# Designing a minibinder against a Pseudomonadaceae SseB C-terminal domain-containing protein

## The target surface

The binder covers a helix of the target, the exposed edge of the strand beside it, and the loop that joins them. The target is an SseB protein C-terminal domain-containing protein from Pseudomonadaceae, possibly just one domain of it, and the binder has 76 residues.

Target sequence: MSSTIHSTHYADSPDLALAALRHPTLEQALSSACAQLAVREAYLAALRDPAIGPQPRLLLAISGADVRGQRRLAALVAELLPDEVELDLIELADDNLSRAVRERCQAFYCA

Starting binder sequence: LYRILRGSFFALEIINGIPVFRISKDPELLKEIGVESFEIDEDGNVVVYAPNGTVIYLRVLPDASEEDVRRFLESL

Predicted complex (target, then binder):
Amino acid sequence: MSSTIHSTHYADSPDLALAALRHPTLEQALSSACAQLAVREAYLAALRDPAIGPQPRLLLAISGADVRGQRRLAALVAELLPDEVELDLIELADDNLSRAVRERCQAFYCA
Amino acid sequence: LYRILRGSFFALEIINGIPVFRISKDPELLKEIGVESFEIDEDGNVVVYAPNGTVIYLRVLPDASEEDVRRFLESL
């Protein structure tokens, strides 16, 4: 056990609001990084979850990359993001948030 | 105030069992999470370990020394 889990939730909240997000310039830059890191799918979304906080958050959801690849993608995203913009990067899995992303959003990158 | 940082940092958190890389520039997040210790990894990244188990990856200016980093983290 390497980490203490805190009480933030991404899924199963009745107040969860997930919206597709299109940002062509950001998507273009991220697509280049995704190709370099063997990412299979990438989605960009806006997520409002009151359990996390009152503000909407950007969500980058990907498949195909391991934790090391995810870390490298996070570092590249950190270089690209404007100063005032925060973003969460996750790997798509078999949870409710991942299913919602695939159902409500269109991948901006497919390998 | 944050002269040694080179842009955004990112933190690895486990949220409801899911690893999340949270990318932020907000120095108040660093204050909220806290600092237990730090090290320089093999790639030159400053890796900060928080009391709650969060791992934060800071990007620092190339000329920042380990003492500069320590001083910055102690100032939070």

The target's helix runs from Arg68 and Arg71 past Ala74, Ala75 and Ala78 to Glu79. The binder's second strand pairs with the target's strand, with Phe21 and Ile23 making backbone hydrogen bonds to Leu89 and Leu87 respectively.

All structures and binding outcomes here are computed predictions, not measurements. Each trial mutates the baseline, the best design so far, and is judged against it.

## The helix face and strand edge

In trial 1, making R59H lowers predicted binding. Arg59, on the binder's fifth strand, lies against the target's Glu79 and forms a salt bridge with it. Histidine is shorter and mostly neutral, so it may be a poor substitute, but the variant cannot be placed reliably enough to check.

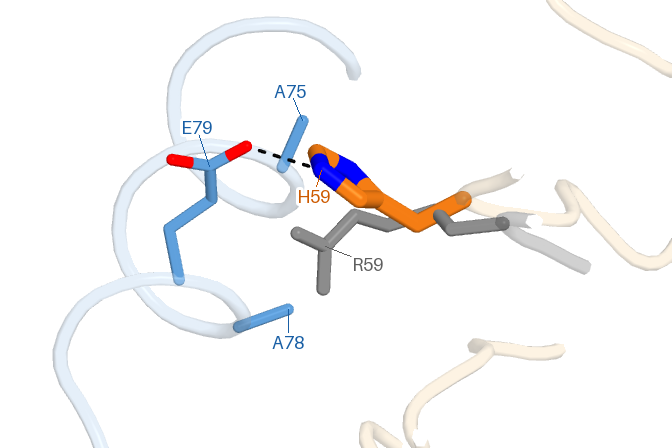
R59H near the target's Ala75, Ala78 and Glu79, with the old side chain gray, the new one orange and target residues blue. These views use one predicted model apiece and draw its polar contacts as dashes; a bond that most other predictions lack is treated as absent in the text.

With R22W and D43L in place in trial 2, predicted binding is weaker than the baseline's. The binder's Arg22 forms a salt bridge with the target's Asp88, despite the like charge of nearby Arg57, while loop residue Asp43 has no consistent partner. Losing the bridge is a plausible cause, though the mutations come together and the variant's position is uncertain.

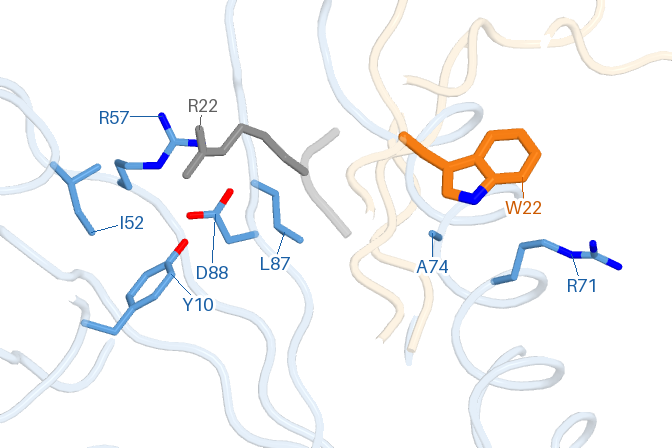
R22W, overlaid on the earlier pose, near the target's Arg57 and Asp88.

The predicted effect of F21Q in trial 3 is neutral. The binder's Phe21 rests against the target's Gln70, Arg71, Ala74 and Leu89. Glutamine gives up that packing but keeps the backbone bond to Leu89, and the binder's Tyr57 gains a hydrogen bond to Arg71, which may compensate. The mutation is not kept.

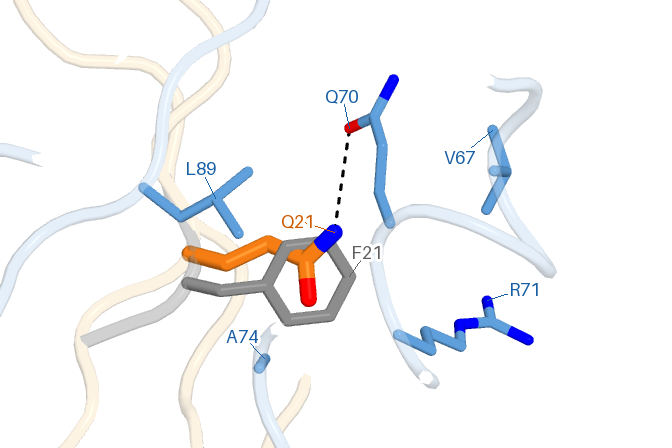
F21Q beside the target's Gln70, Arg71, Ala74 and Leu89.

Trial 4 makes F10L and R59L, and predicted binding goes down. Phe10, on the binder's first strand, covers the target's Arg71, Ala74 and Ala75. Leucine offers less surface there and cannot form a salt bridge at position 59. Either loss could matter, and no dependable model of the complex emerges.

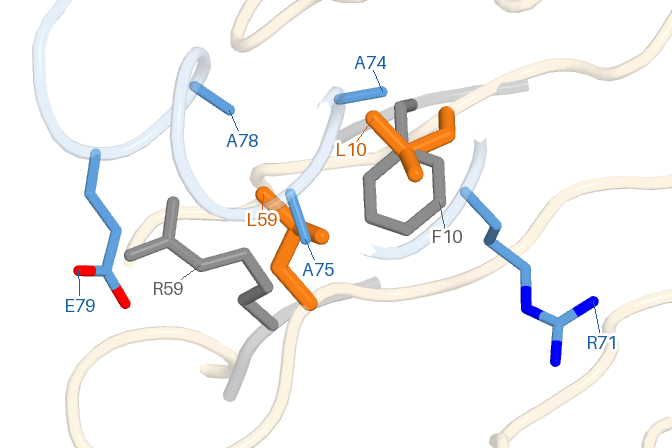
F10L and R59L along the target's helix from Arg71 to Glu79.

With F21K and K25R in trial 5, modeled binding is weaker. The first puts a positive charge beside the target's Arg71, while the second keeps the charge of a binder loop residue touching Asp83. Repulsion at position 21 seems the likelier problem, but the binding arrangement is unresolved.

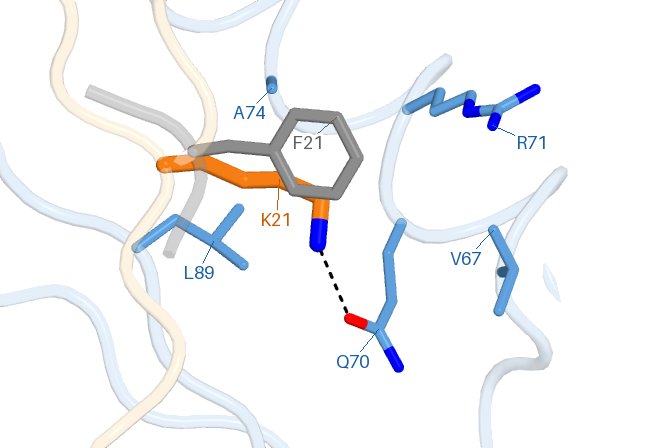
F21K beside the target's Gln70, Arg71 and Leu89.

The predicted effect of I14V, F21Q and G53E in trial 6 is a reduction. The binder's Ile14 only grazes the target's Ile5, and Gly53 has no regular contact. Since F21Q alone is neutral, the other mutations or the combination presumably cost something. With no trustworthy pose, the contacts cannot say what, and the starting design remains the baseline.

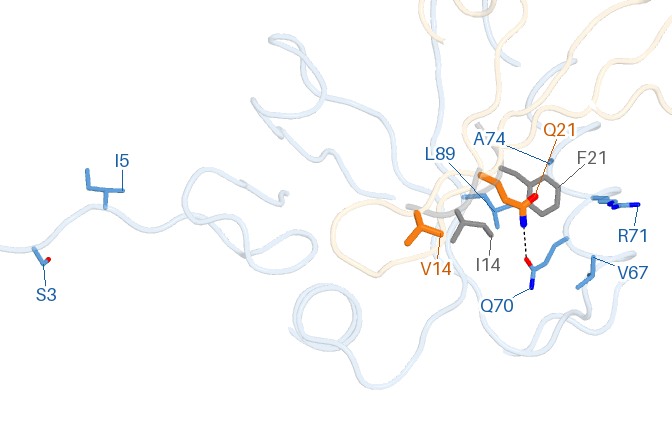
F21Q and I14V, with the target's Ile5, Arg71 and Leu89.

## The rim of the site

Making I14E in trial 7 leaves predicted binding where it is. Glutamate on the binder's first strand finds no partner, and the binder's Val20 loses touch with the target's Tyr10. These peripheral contacts appear to count for little, and the baseline stays.

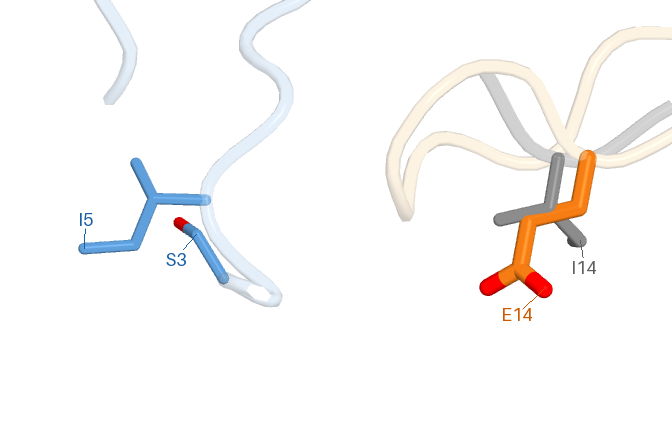
I14E near the target's Ser3 and Ile5.

With D26N in trial 8, predicted binding is about the same as the baseline's. Neither side chain at this binder loop position engages the target consistently, which may be why removing the charge makes no difference. Asp26 is retained.

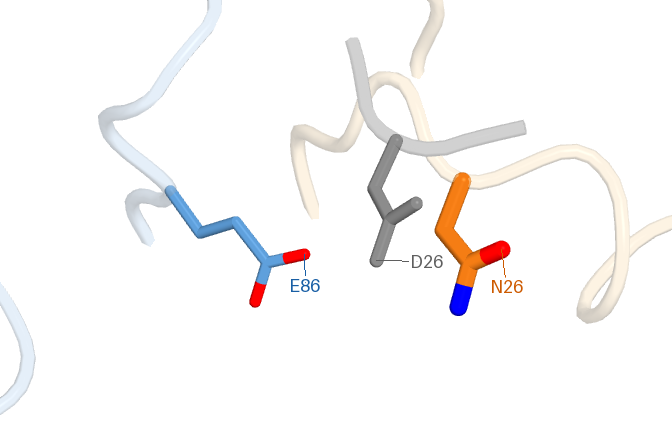
D26N near the target's Glu86.

The predicted effect of I14R and N16R in trial 9 is an improvement. The binder's loop residue Asn16 only brushes the target's Ile5 and His9, whereas Arg16 lies against Tyr10 and forms a salt bridge with Asp49. The binder's Ile15 and Val20 lose their Tyr10 contacts, and Arg14 finds no partner. The new bridge is the likely benefit, though it is not tested alone. Both mutations enter the baseline.

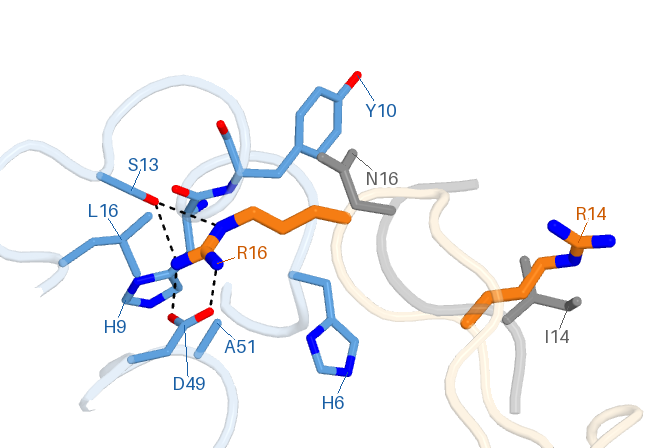
N16R and I14R, with the target's His9, Tyr10 and Asp49.

Trial 10 makes I18F, and predicted binding falls. Ile18, on the binder's second strand, hardly reaches the target's Asp95. Phenylalanine does pack against it, but covering a carboxylate with a nonpolar ring may cost hydration without supplying a polar partner.

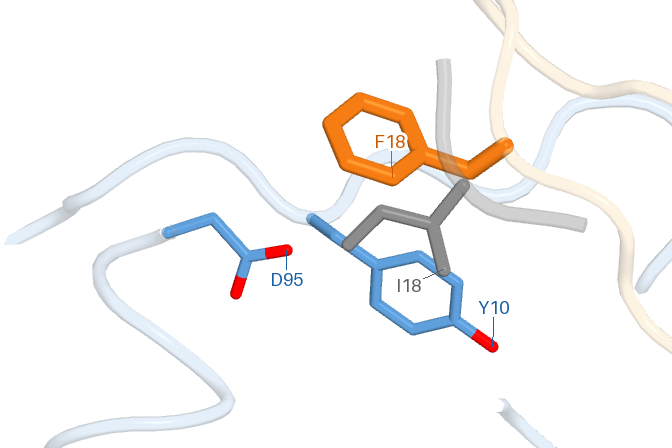
I18F near the target's Tyr10 and Asp95.

With I18R and P27L in trial 11, predicted binding is stronger. The binder's Arg18 forms a salt bridge with the target's Asp95, hydrogen-bonds to the backbone of Glu91 and lies along Ile90. Elsewhere, the binder's Asp43 meets Arg72, and Arg59 shifts its packing from Glu79 to Ala75. Position 27, in the binder's first helix, stays clear of the target, so charge pairing at 18 is the more probable explanation. Both mutations carry forward.

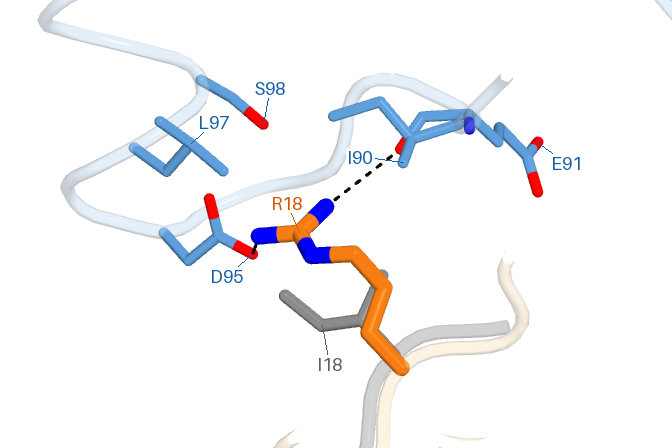
I18R among the target's Ile90, Glu91, Asp95 and Leu97.

## The end of the helix and the acidic loop

The predicted effect of S8G and L29K in trial 12 is a gain. The binder's Ser8 touches the target's Ala78 and hydrogen-bonds to its backbone; glycine bonds through its own backbone instead. Lys29, replacing a leucine with no steady contact, reaches from the binder's helix to pair with Glu86, possibly offsetting repulsion from the binder's Asp26, now close by. The binder's Lys25 also gains a hydrogen bond to the Leu81 backbone, and Asp43 a salt bridge with Arg68. Credit cannot be divided, and both mutations are kept.

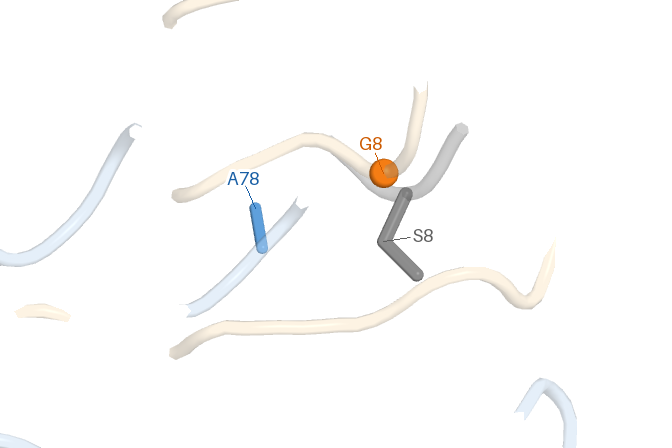
S8G beside the target's Ala78.

Making R59P in trial 13 raises predicted binding. Proline touches the target's Ala75, as the binder's Arg59 does by now, while Arg6 loses its salt bridge with Glu79 and Gly8 its bond to Ala78. These contacts do not explain the gain. Histidine and leucine were tried in the starting design, where Arg59 still paired with Glu79, so context may matter. Pro59 joins the baseline.

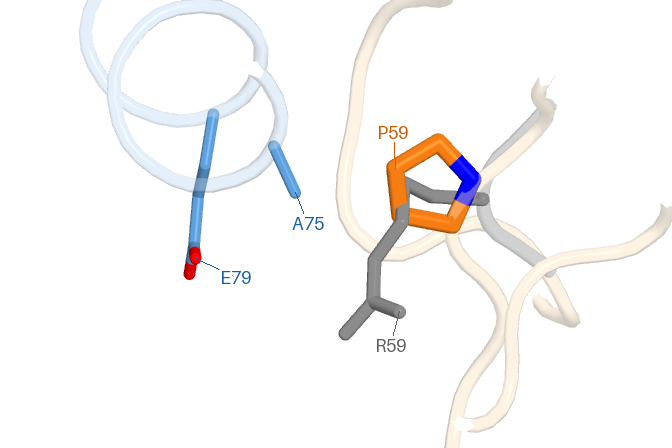
R59P near the target's Ala75 and Glu79.

With K25I in trial 14, predicted binding is far weaker. The binder's Lys25 hydrogen-bonds to the backbone of the target's Glu79 and Leu81, where the helix ends and carbonyl groups typically need partners. Isoleucine packs against Leu81, Pro82 and Asp83, but its side chain cannot donate hydrogen bonds, which probably accounts for the large loss.

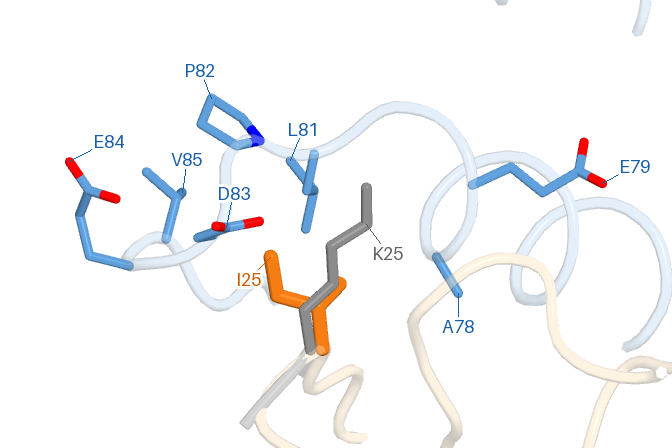
K25I beside the target's Glu79, Leu81, Pro82 and Asp83.

## The paired strand and its surroundings

The predicted effect of F21Y and L61K in trial 15 is an improvement. Tyrosine keeps the binder's packing on the target's Arg71 and Leu89 and the backbone pairing, loses the Gln70 contact, and adds a hydrogen bond to Arg71. The binder's Arg6 regains Glu79, while Glu42 loses a salt bridge with Arg68. Loop position 61 stays out of contact, so the hydroxyl is the likelier contributor. Both mutations are adopted.

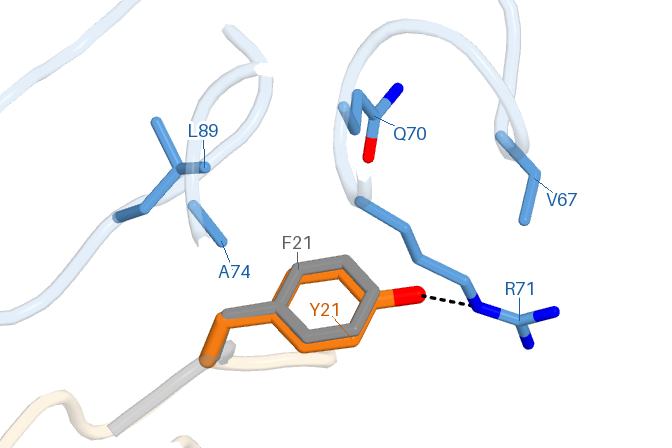
F21Y beside the target's Gln70, Arg71 and Leu89.

Trial 16 makes Y2H, I4L and I33Y, and predicted binding goes up. None of these binder positions, two near the N-terminus and one in the first helix, holds a target contact before or after. The binder's Lys25 gains a salt bridge with Asp83, suggesting an indirect effect whose origin is unclear. All three enter the baseline.

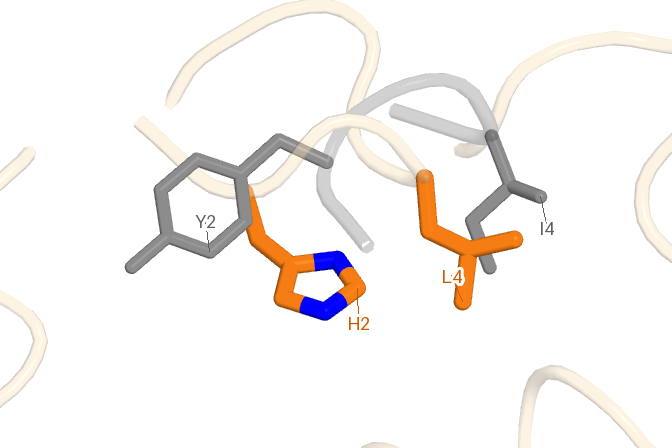
Y2H and I4L, with no target residue close enough to be drawn.

With V20I and I23V in trial 17, predicted binding is about the same. Binder position 20 still lies on the target's Asp88 and Ile90. Val23 keeps the contacts with Ala74, Val77, Ala78 and Leu87 and adds Leu81, while Gly8 recovers its bond to Ala78. Similar branched side chains appear to serve equally well, and the baseline is unchanged.

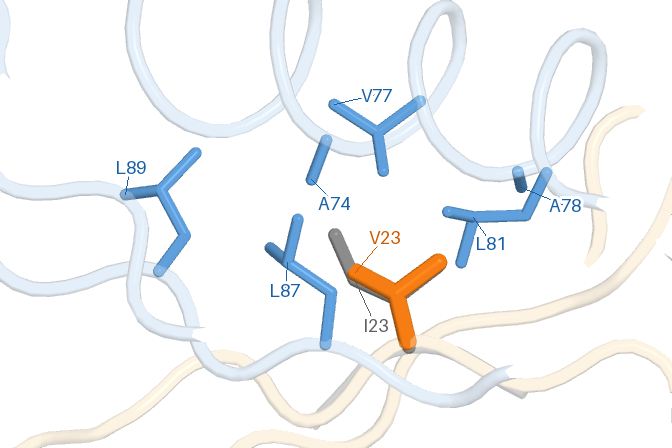
I23V among the target's Ala74, Val77, Ala78, Leu81 and Leu87.

The predicted effect of R22I and K25L in trial 18 is a large reduction. The binder's salt bridges with the target's Asp88 and Asp83 disappear, as do Lys25's hydrogen bonds, and neither replacement holds a contact. The binder shifts, also losing its Arg6 bridge to Glu79, Arg18 packing on Leu97 and Tyr21 bond to Arg71. This resembles the K25I result, though R22I may share the cost.

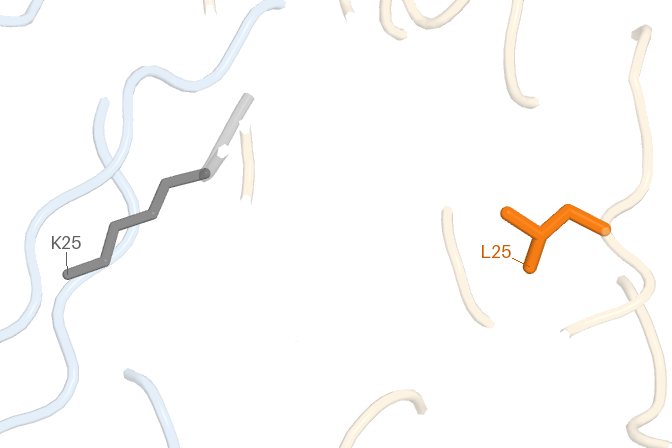
K25L, with the old binder overlaid on the new pose and no target residue near enough to draw.

Making K25R and E42I in trial 19 leaves predicted binding about level. The binder's Arg25 preserves lysine's hydrogen bonds and salt bridge and also reaches the backbone of the target's Ala78. Loop residue Glu42, by now paired with Arg68 again, gives way to an isoleucine that scarcely touches it. Arginine seems a workable substitute at 25, although a gain and a loss could be canceling. Neither mutation is kept.

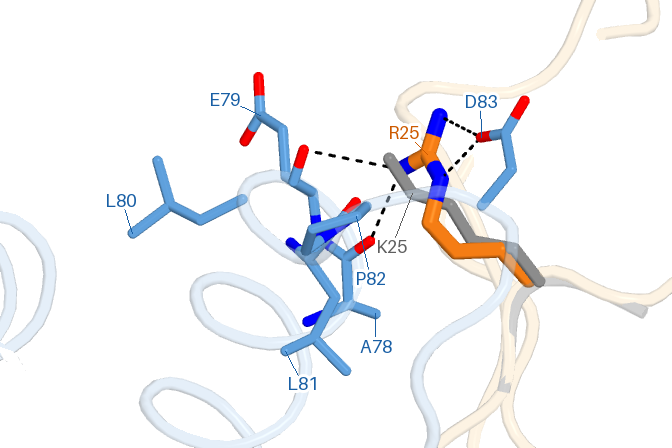
K25R beside the target's Ala78, Glu79, Leu81 and Asp83.

## The whole interface

The best design is the baseline from trial 16, carrying Y2H, I4L, S8G, I14R, N16R, I18R, F21Y, P27L, L29K, I33Y, R59P and L61K. It is predicted to bind far better than the starting design, with a confidently modeled interface.

Final binder sequence: LHRLLRGGFFALERIRGRPVYRISKDLEKLKEYGVESFEIDEDGNVVVYAPNGTVIYLPVKPDASEEDVRRFLESL

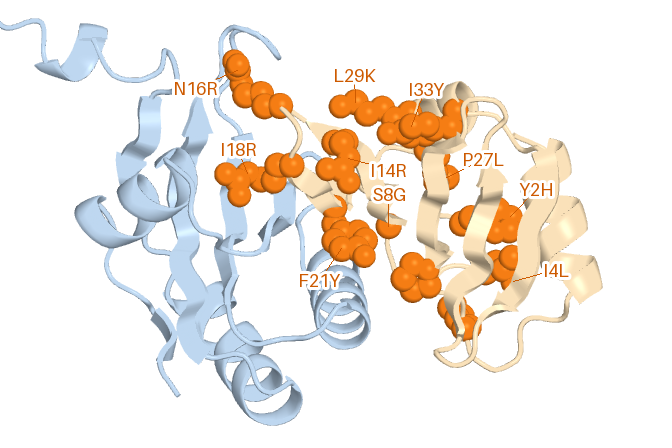
The final complex, with the target pale blue, the binder pale orange and side chains that differ from the start as orange spheres.

## What this target wants

The predictions favor a binder that pairs its backbone with the target's Leu87 and Leu89 and covers the neighboring helix. The binder's Phe10 lies over the helix alanines, branched nonpolar residues suit positions 20 and 23, and Tyr21 offers Arg71 both packing and a hydrogen bond. Proline is favored at 59, for unclear reasons.

Around this core, the predictions favor positive side chains facing the target's acids: the binder's Arg16 at Asp49, Arg18 at Asp95, Arg22 at Asp88 and Lys29 at Glu86. The binder's Glu42 and Asp43 meet the basic patch of Arg68 and Arg72. Many of these assignments rest on combined mutations. The clearest preference is at binder position 25, for a long, positive hydrogen-bond donor that reaches the backbone at the end of the target's helix.

The predictions argue against nonpolar replacements at binder positions 22 and 25, phenylalanine against the target's Asp95, and probably a positive charge at 21 beside Arg71.